# Side-chain substitutions in a minibinder for a histidine phosphatase family protein

The target was a histidine phosphatase family protein from Polyangiaceae.

Target sequence: MRLYIMRHGHAADSSPTGRDRDRPLTDDGRRNIERVGALLRAHHGAQLPWILSSTYLRAAQTAEIMARFVADSAVQLDQHQELEADEPLPMSMLRGLAERDVDTLIVGHHPMVIAMLRILVRDSAKLPLGLQPGMLVGIERTKRDVPSSPVEGTFNVSTILKP

Starting minibinder: SEEEKQYKEAIKELKKLLKRLKKLKKKMEKIVEKRRKEGKKPNPKQEDPFIGLIALVASVEEALGAGPTLEDAKDSVKYAKAVIRIGEELL

Computed backbone of the complex, before any changes:
């Protein structure tokens, strides 16, 4: 299976409500996500069936833009509280995704997105030090014979896409 | 400037939190190492909280060393506080 882990695009410094979760993408942030969407479409070659995001507006907006490039009307586009900026690493979710064996895009926040990658990837030296806004890392699970195998260190980096 | 003041404050806070995070990480690593030395099989439900928190601490350390942006520093402070709260409840 393939996972694409992405940090939301660049967001405004403030929001109309004053709440951090309501900060929207900037215009430049949206354009950067469109560029990464086109790159992912070219890299993946097929449509993604599943896109998960944080409930924060900037993450949800990023996922919506990505869906226009890499998905069709059959896509499952979900928002999860477990991906929110101040949540612990969602290990149970990651194990569930690996068990379902469905190609998935995850849109989240710094530093959770790079922490996920470090746990999942076998050779962490292949990872960037961190993800800039709109940056995406694609990883692919190595083949395993045991269905309930640990998820840690079972992926290789397949691509790094930058806006 | 105001951004420079906010950045310095965020970095100072993050360095303070990192000291607590490093202590927490060492305790969690000892627990995992002891279990593995005793020959216990991995149990995801029991080990996931520690493995997840250890990884989060490592990511905060690397972010600080890399010279974060103001937004990254603020995000890392919020995340570090959450990690400390959860880790202390586990120990």

All structures and binding effects here are a computational model's estimates, presumably sensible but not measured.

## Trial 1: Leu56 to Lys

Changing the binder's Leu56 to Lys sharply reduced predicted binding. From the second helix, the leucine had rested against Pro88 and Leu89 in a target loop, whereas the lysine variant could not be placed reliably on the target. A charged group was probably a poor match for this nonpolar patch. The starting design remained the incumbent, the best design so far.

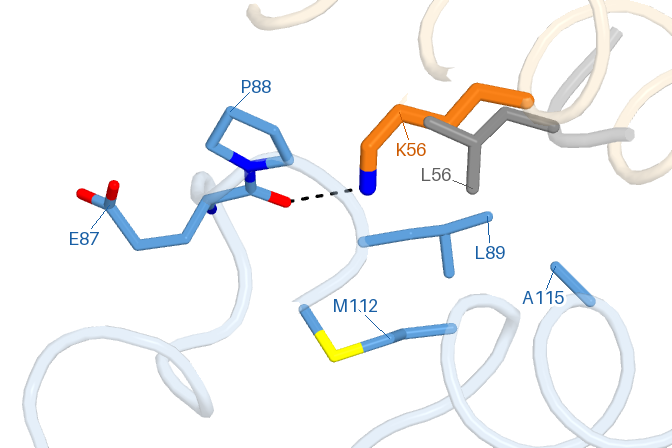
Leu56 to Lys, with the old side chain in gray, the new one in orange, and target residues including Pro88, Leu89 and Met112 in blue. Dashes in these pictures mark polar contacts in a single prediction; some don't hold up in repeat predictions, and the text doesn't count them.

## Trial 2: Asp72 to Tyr

Substituting Asp72 to Tyr, in the binder's third helix, greatly reduced predicted binding. The aspartate had formed a salt bridge with Arg7, on a target strand, and lain against the target's His110. With tyrosine, no dependable binding arrangement emerged. Either the lost negative charge or the added bulk could have been responsible.

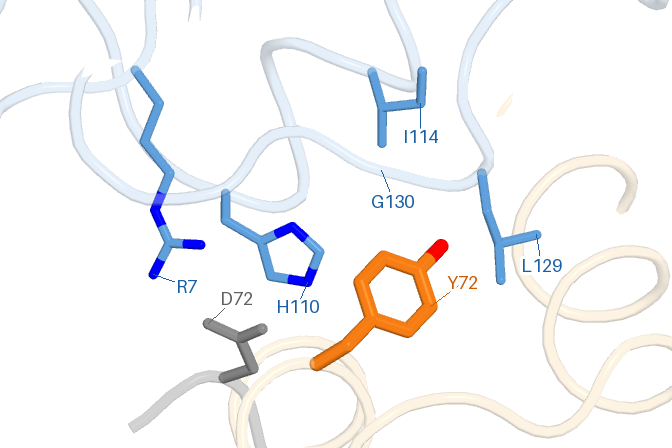
Asp72 to Tyr, shown with target residues including Arg7, His110 and Ile114.

## Trial 3: Asp72 to Lys

With Asp72 to Lys, predicted binding fell far below the incumbent's. The binder's position on the target became uncertain, so the new contacts could not be read. Reversing the charge presumably turned an attraction to the target's Arg7 into a repulsion, and the aspartate stayed.

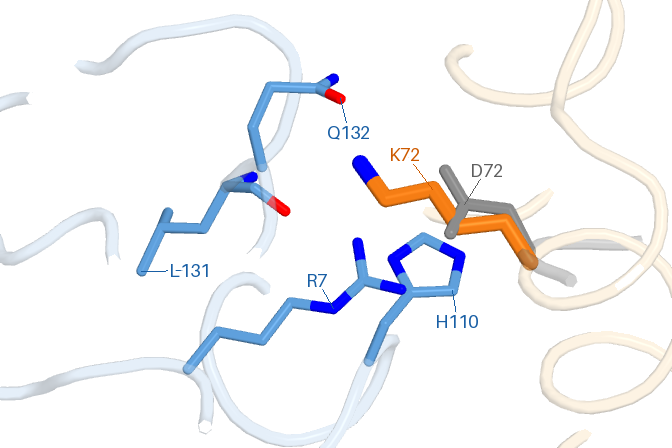
Asp72 to Lys, overlaid on the earlier design's pose, with the target's Arg7, His110, Leu131 and Gln132.

## Trial 4: Ala82 to Val

Ala82 to Val, farther along the third helix, improved predicted binding by a wide margin. Alanine had only grazed the target's loop residue Asp86, while valine, with two more carbons, settled against it. The branched side chain may have filled a gap beside the loop.

Contacts shifted elsewhere too. The binder's Ile51, Ala55 and Tyr79 gained packing against the target's Ile119, Ala115 and Glu87, respectively, while its Leu56, Ser59 and Glu62 each lost some. The benefit may therefore have included a broader adjustment of the fit. This variant became the incumbent.

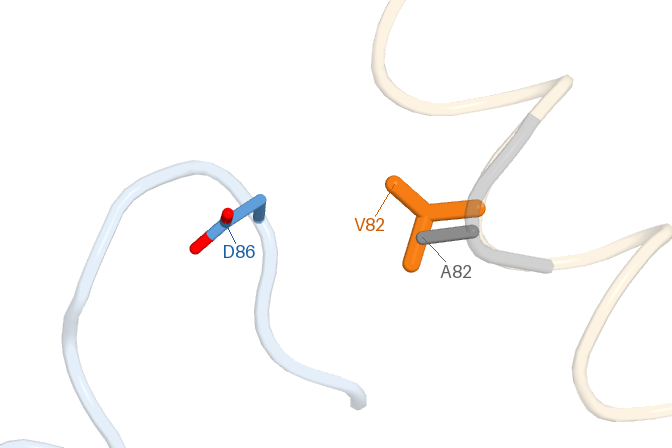
Ala82 to Val beside the target's Asp86.

## Trial 5: Ser76 to Trp

The third-helix substitution Ser76 to Trp reduced predicted binding. Serine had made a hydrogen bond to the target's His110. Tryptophan gave that up to lie across His110, Pro111 and Ile114, and the binder's Ala55 lost touch with the target's Ala115. The broader contact apparently did not repay the loss of a small, well-placed polar group, so serine was retained.

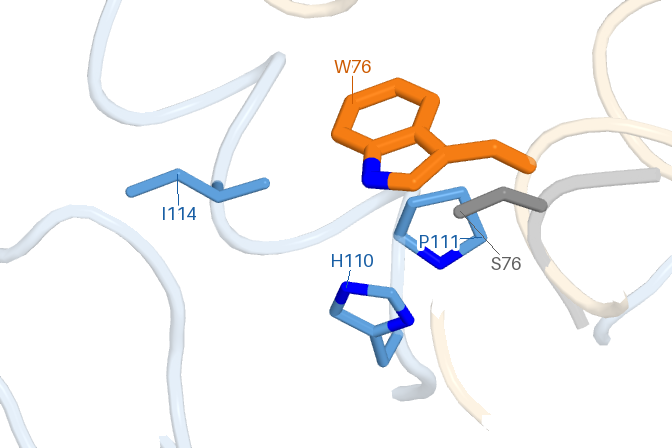
Ser76 to Trp with the target's His110, Pro111 and Ile114.

## Trial 6: Asp48 to Met

In the second helix, Asp48 to Met caused a large reduction in predicted binding. The aspartate had touched Met91 and formed a salt bridge with Arg95, both in a helical part of the target. Methionine preserved the Met91 contact but had no charge to offer the arginine, which pointed to the salt bridge as the important loss.

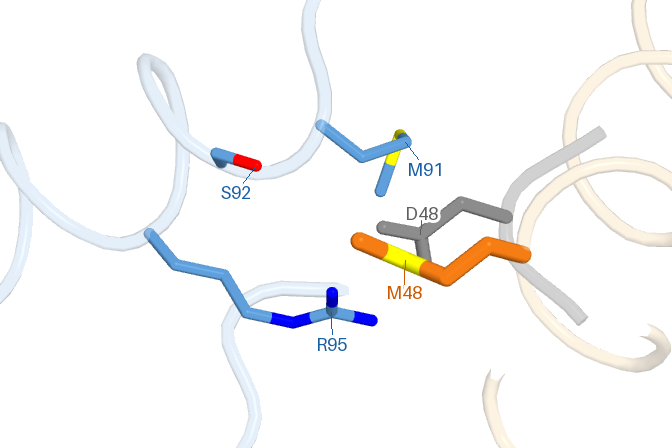
Asp48 to Met near the target's Met91, Ser92 and Arg95.

## Trial 7: Asp48 to Tyr

Asp48 to Tyr left predicted binding much weaker than the incumbent's. Tyrosine lay against the target's Met91 and Arg95 and even formed a hydrogen bond to the arginine, but the salt bridge was gone. Taken with the methionine result, this suggested that a larger, neutral side chain could not stand in for a compact carboxylate. Asp48 was kept.

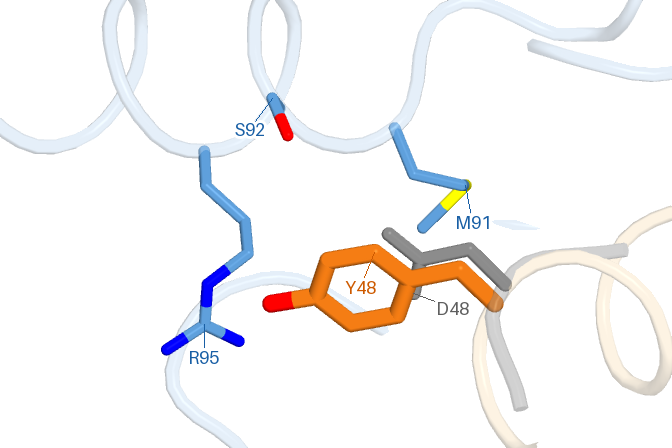
Asp48 to Tyr alongside the target's Met91, Ser92 and Arg95.

## Trial 8: Tyr79 to Phe

Changing Tyr79 to Phe, in the third helix, strongly reduced predicted binding. Tyrosine had hydrogen bonded to the target's backbone at Glu87 and Leu89 while nestling against Glu87, Pro111 and Met112. Phenylalanine kept that packing and added Ala85 and Asp86, but without a hydroxyl it lost the hydrogen bonds. Contacts along the binder's second helix also rearranged. One possibility was that a bulky ring sat poorly against this loop unless it also supplied a partner for the polar backbone.

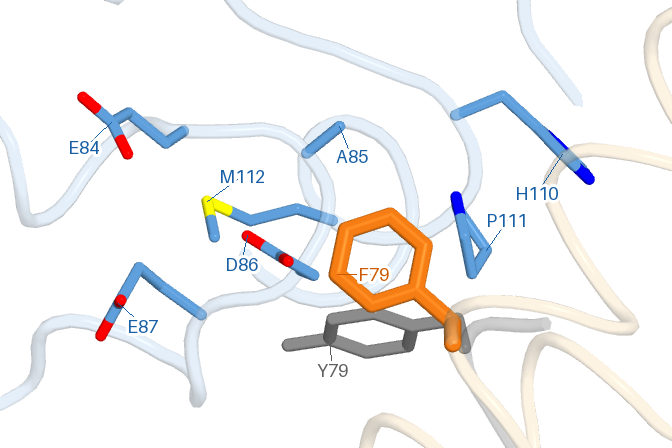
Tyr79 to Phe among target residues including Ala85, Asp86, Glu87, Pro111 and Met112.

## Trial 9: Tyr79 to Ala

After Tyr79 to Ala, predicted binding was about the same as the incumbent's. Alanine retained only the contact with the target's Pro111. Elsewhere, the binder's Pro44 met the target's Arg95, its Leu56 regained the target's Leu89, and its Lys78 formed a salt bridge with the target's Asp20, all of which may have compensated.

Alanine lacked the backbone hydrogen bonds too, so their loss alone could not explain the phenylalanine result. Removing the ring perhaps left room for water or for the binder to resettle. With no clear gain, Tyr79 stayed.

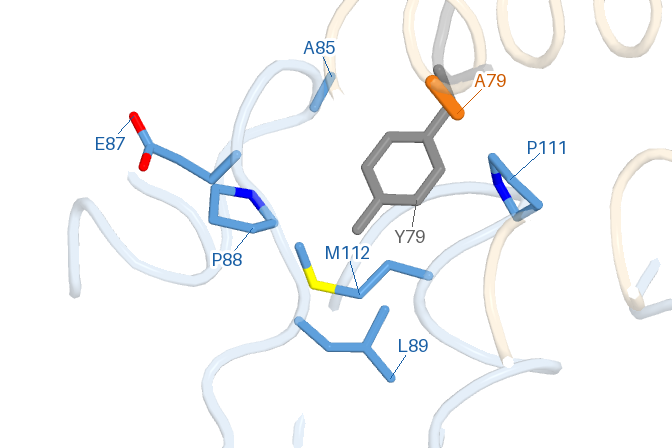
Tyr79 to Ala, with target residues including Glu87, Leu89, Pro111 and Met112.

## Trial 10: Glu71 to Trp

Glu71 to Trp made no appreciable difference to predicted binding. This third-helix glutamate had only brushed the target's Arg7, and tryptophan made similarly faint contact with the target's Asp13. The position seemed too peripheral for a large ring to help, and the substitution was not kept.

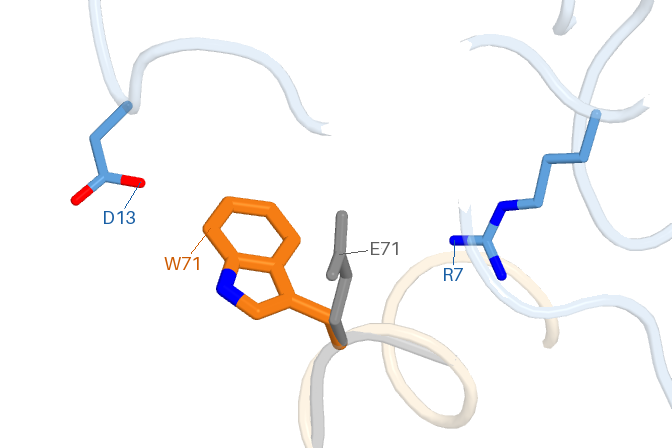
Glu71 to Trp with the target's Arg7 and Asp13.

## Trial 11: Ile51 to Thr

The second-helix substitution Ile51 to Thr improved predicted binding. Isoleucine had leaned on the target's Ile119. Threonine held that contact, added one with Met91 and formed a hydrogen bond to Glu152, while the binder's Tyr79 gained packing against the target's Leu89. Threonine probably suited this mixed surface because it offered a methyl group for nonpolar neighbors and a hydroxyl for the carboxylate. The new incumbent carried both Thr51 and Val82.

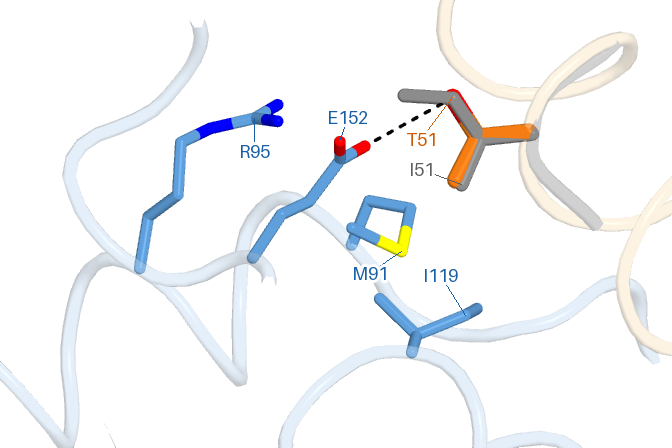
Ile51 to Thr amid the target's Met91, Arg95, Ile119 and Glu152.

## Trial 12: Asp72 to Ser

With Asp72 to Ser, predicted binding dropped steeply. Where aspartate had engaged the target's Arg7 and His110, the serine variant yielded no trustworthy placement. Serine is small, so crowding was an unlikely cause. The feature missing from tyrosine, lysine and serine alike was the negative charge, making the Arg7 salt bridge the likeliest reason to keep aspartate.

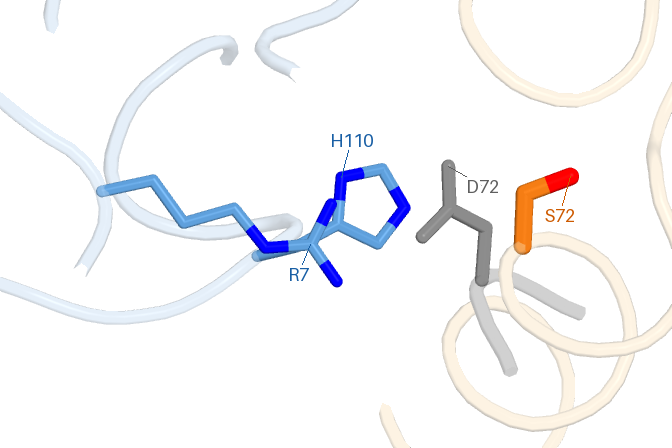
Asp72 to Ser, superimposed on the earlier design's pose, with the target's Arg7 and His110.

## Trial 13: Glu9 to Lys

Glu9 to Lys left predicted binding essentially unchanged. The position lay in the binder's first helix, and neither side chain made lasting contact with the target. Unlike the charge reversal at position 72, this one had no evident partner to disturb. The incumbent stood.

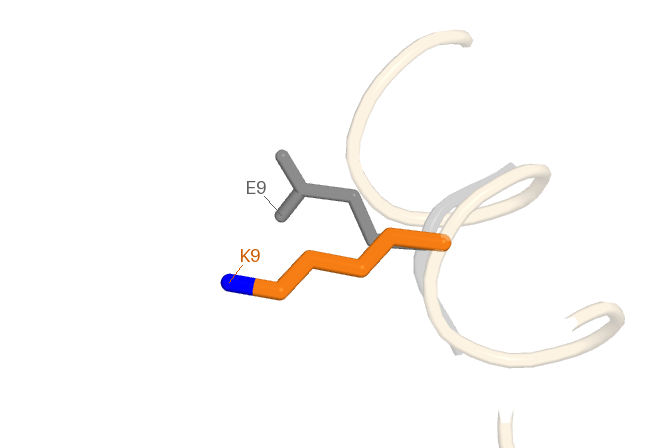
Glu9 to Lys, with no target residue near enough to be drawn.

## Trial 14: Val82 to Thr

On changing Val82 to Thr, predicted binding held roughly steady. Valine had sat against the target's Asp86, whereas threonine only skimmed it. The two have a similar branched shape, which may have mattered more than polarity or close contact with Asp86, and which alanine lacked. Valine was carried forward.

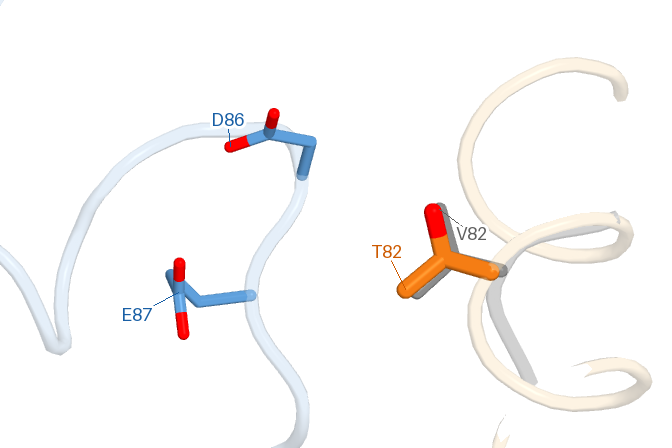
Val82 to Thr next to the target's Asp86 and Glu87.

## Trial 15: Ile86 to Leu

Late in the third helix, Ile86 to Leu had little effect on predicted binding. Both isomers rested on the target's Pro88, consistent with their similar size and nonpolar character. A salt bridge appeared between the binder's Glu71 and the target's Arg7, but it brought no evident advantage, and the incumbent was retained.

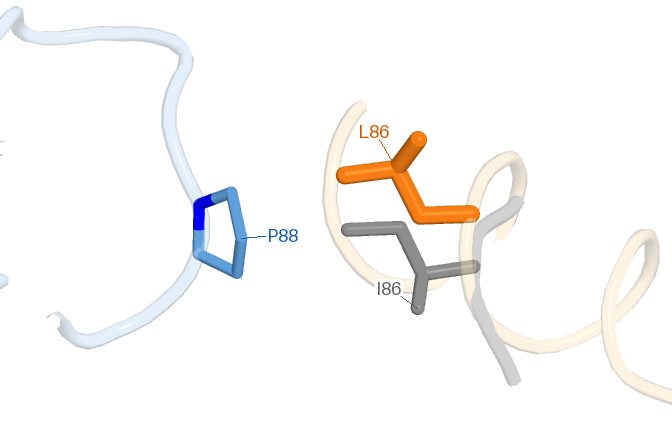
Ile86 to Leu beside the target's Pro88.

## Trial 16: Asp75 to Leu

Asp75 to Leu, in the third helix, produced no clear change in predicted binding. Leucine kept the aspartate's contact with the target's His110 but lost its salt bridge to Arg7. Meanwhile, the binder's Ala66 reached the target's Leu129, and its Lys78 paired with the target's Asp86. These gains may have offset the loss, or a second acid may have been dispensable while Asp72 was available to the arginine. The substitution was not adopted.

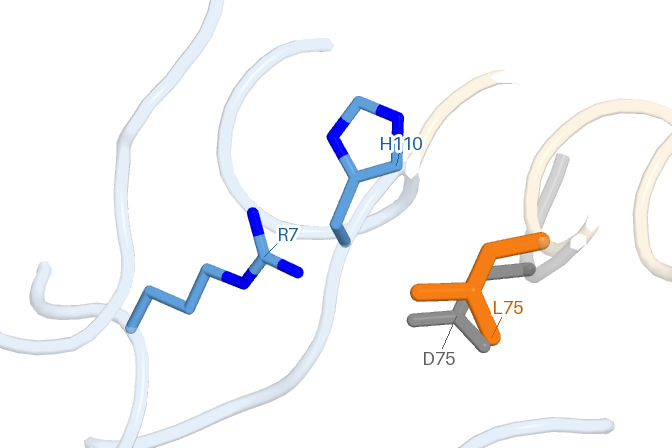
Asp75 to Leu with the target's Arg7 and His110.

## Trial 17: Ile86 to His

Substituting Ile86 to His improved predicted binding. Like isoleucine, histidine lay against the target's Pro88. The binder's Thr51 and Val82 gained packing against the target's Glu152 and Glu87, respectively, while its Asp75 lost contact with His110.

A flat aromatic ring can stack favorably on proline, which might explain why histidine helped where leucine had not, although the contacts alone did not establish this. His86 joined Thr51 and Val82 in the incumbent.

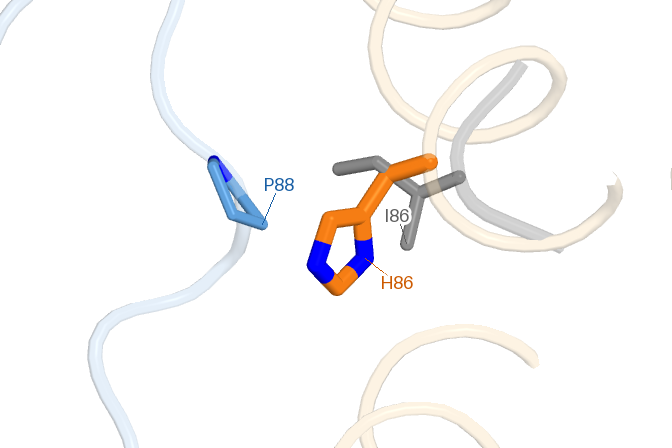
Ile86 to His next to the target's Pro88.

## Trial 18: Pro44 to Gln

With Pro44 to Gln, early in the second helix, predicted binding stayed about level. Proline had made no consistent target contact in the incumbent, and glutamine added a hydrogen bond to the target's Arg95. That bond may have been worth little more than the cost of taking a flexible polar side chain away from water. Proline remained.

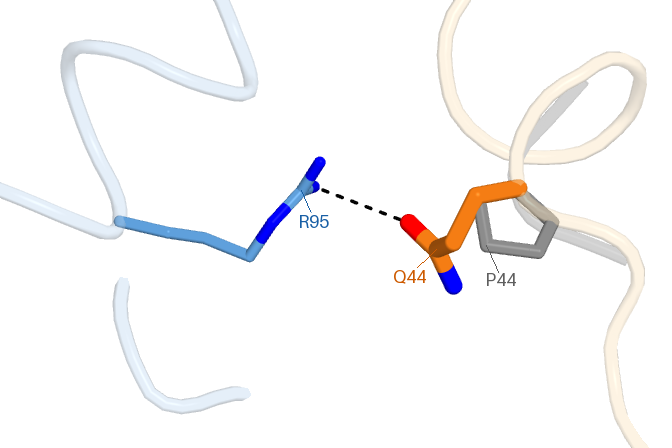
Pro44 to Gln near the target's Arg95.

## The resulting design and what this target wants

The best design overall combined Ile51 to Thr, Ala82 to Val and Ile86 to His. Its predicted binding was greatly improved over the start, and its interface was modelled with confidence.

Final sequence: SEEEKQYKEAIKELKKLLKRLKKLKKKMEKIVEKRRKEGKKPNPKQEDPFTGLIALVASVEEALGAGPTLEDAKDSVKYAKVVIRHGEELL

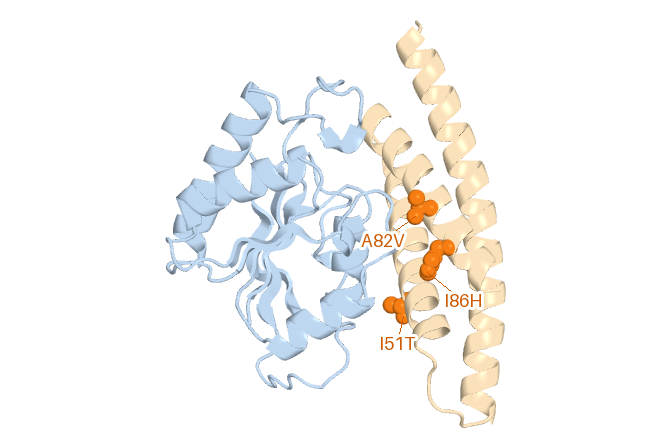
The whole final complex, with the target in pale blue, the binder in pale orange and the side chains that differ from the start as orange spheres.

The predictions favored a binder anchored by two aspartates, Asp48 facing the target's Arg95 and Asp72 facing its Arg7. Every replacement tried at either position was very costly, whereas the salt bridge from Asp75 could be spared. They also favored nonpolar leucine at binder position 56, which finished against the target's Pro111, and small hydroxyl-bearing side chains at 51 and 76, hydrogen bonded to the target's Glu152 and His110.

Along the target loop from Asp86 to Leu89, the preferred binder residues were a small branched one at 82, either valine or threonine, and histidine at 86. Position 79 accepted tyrosine or alanine, but not phenylalanine. The predictions also argued against lysine at 56 and tryptophan at 76, and gave no reason to alter the outlying positions 9, 44 and 71. Above all, they discouraged trading a well-matched charge or hydrogen bond at 48, 72 or 76 for a bigger side chain.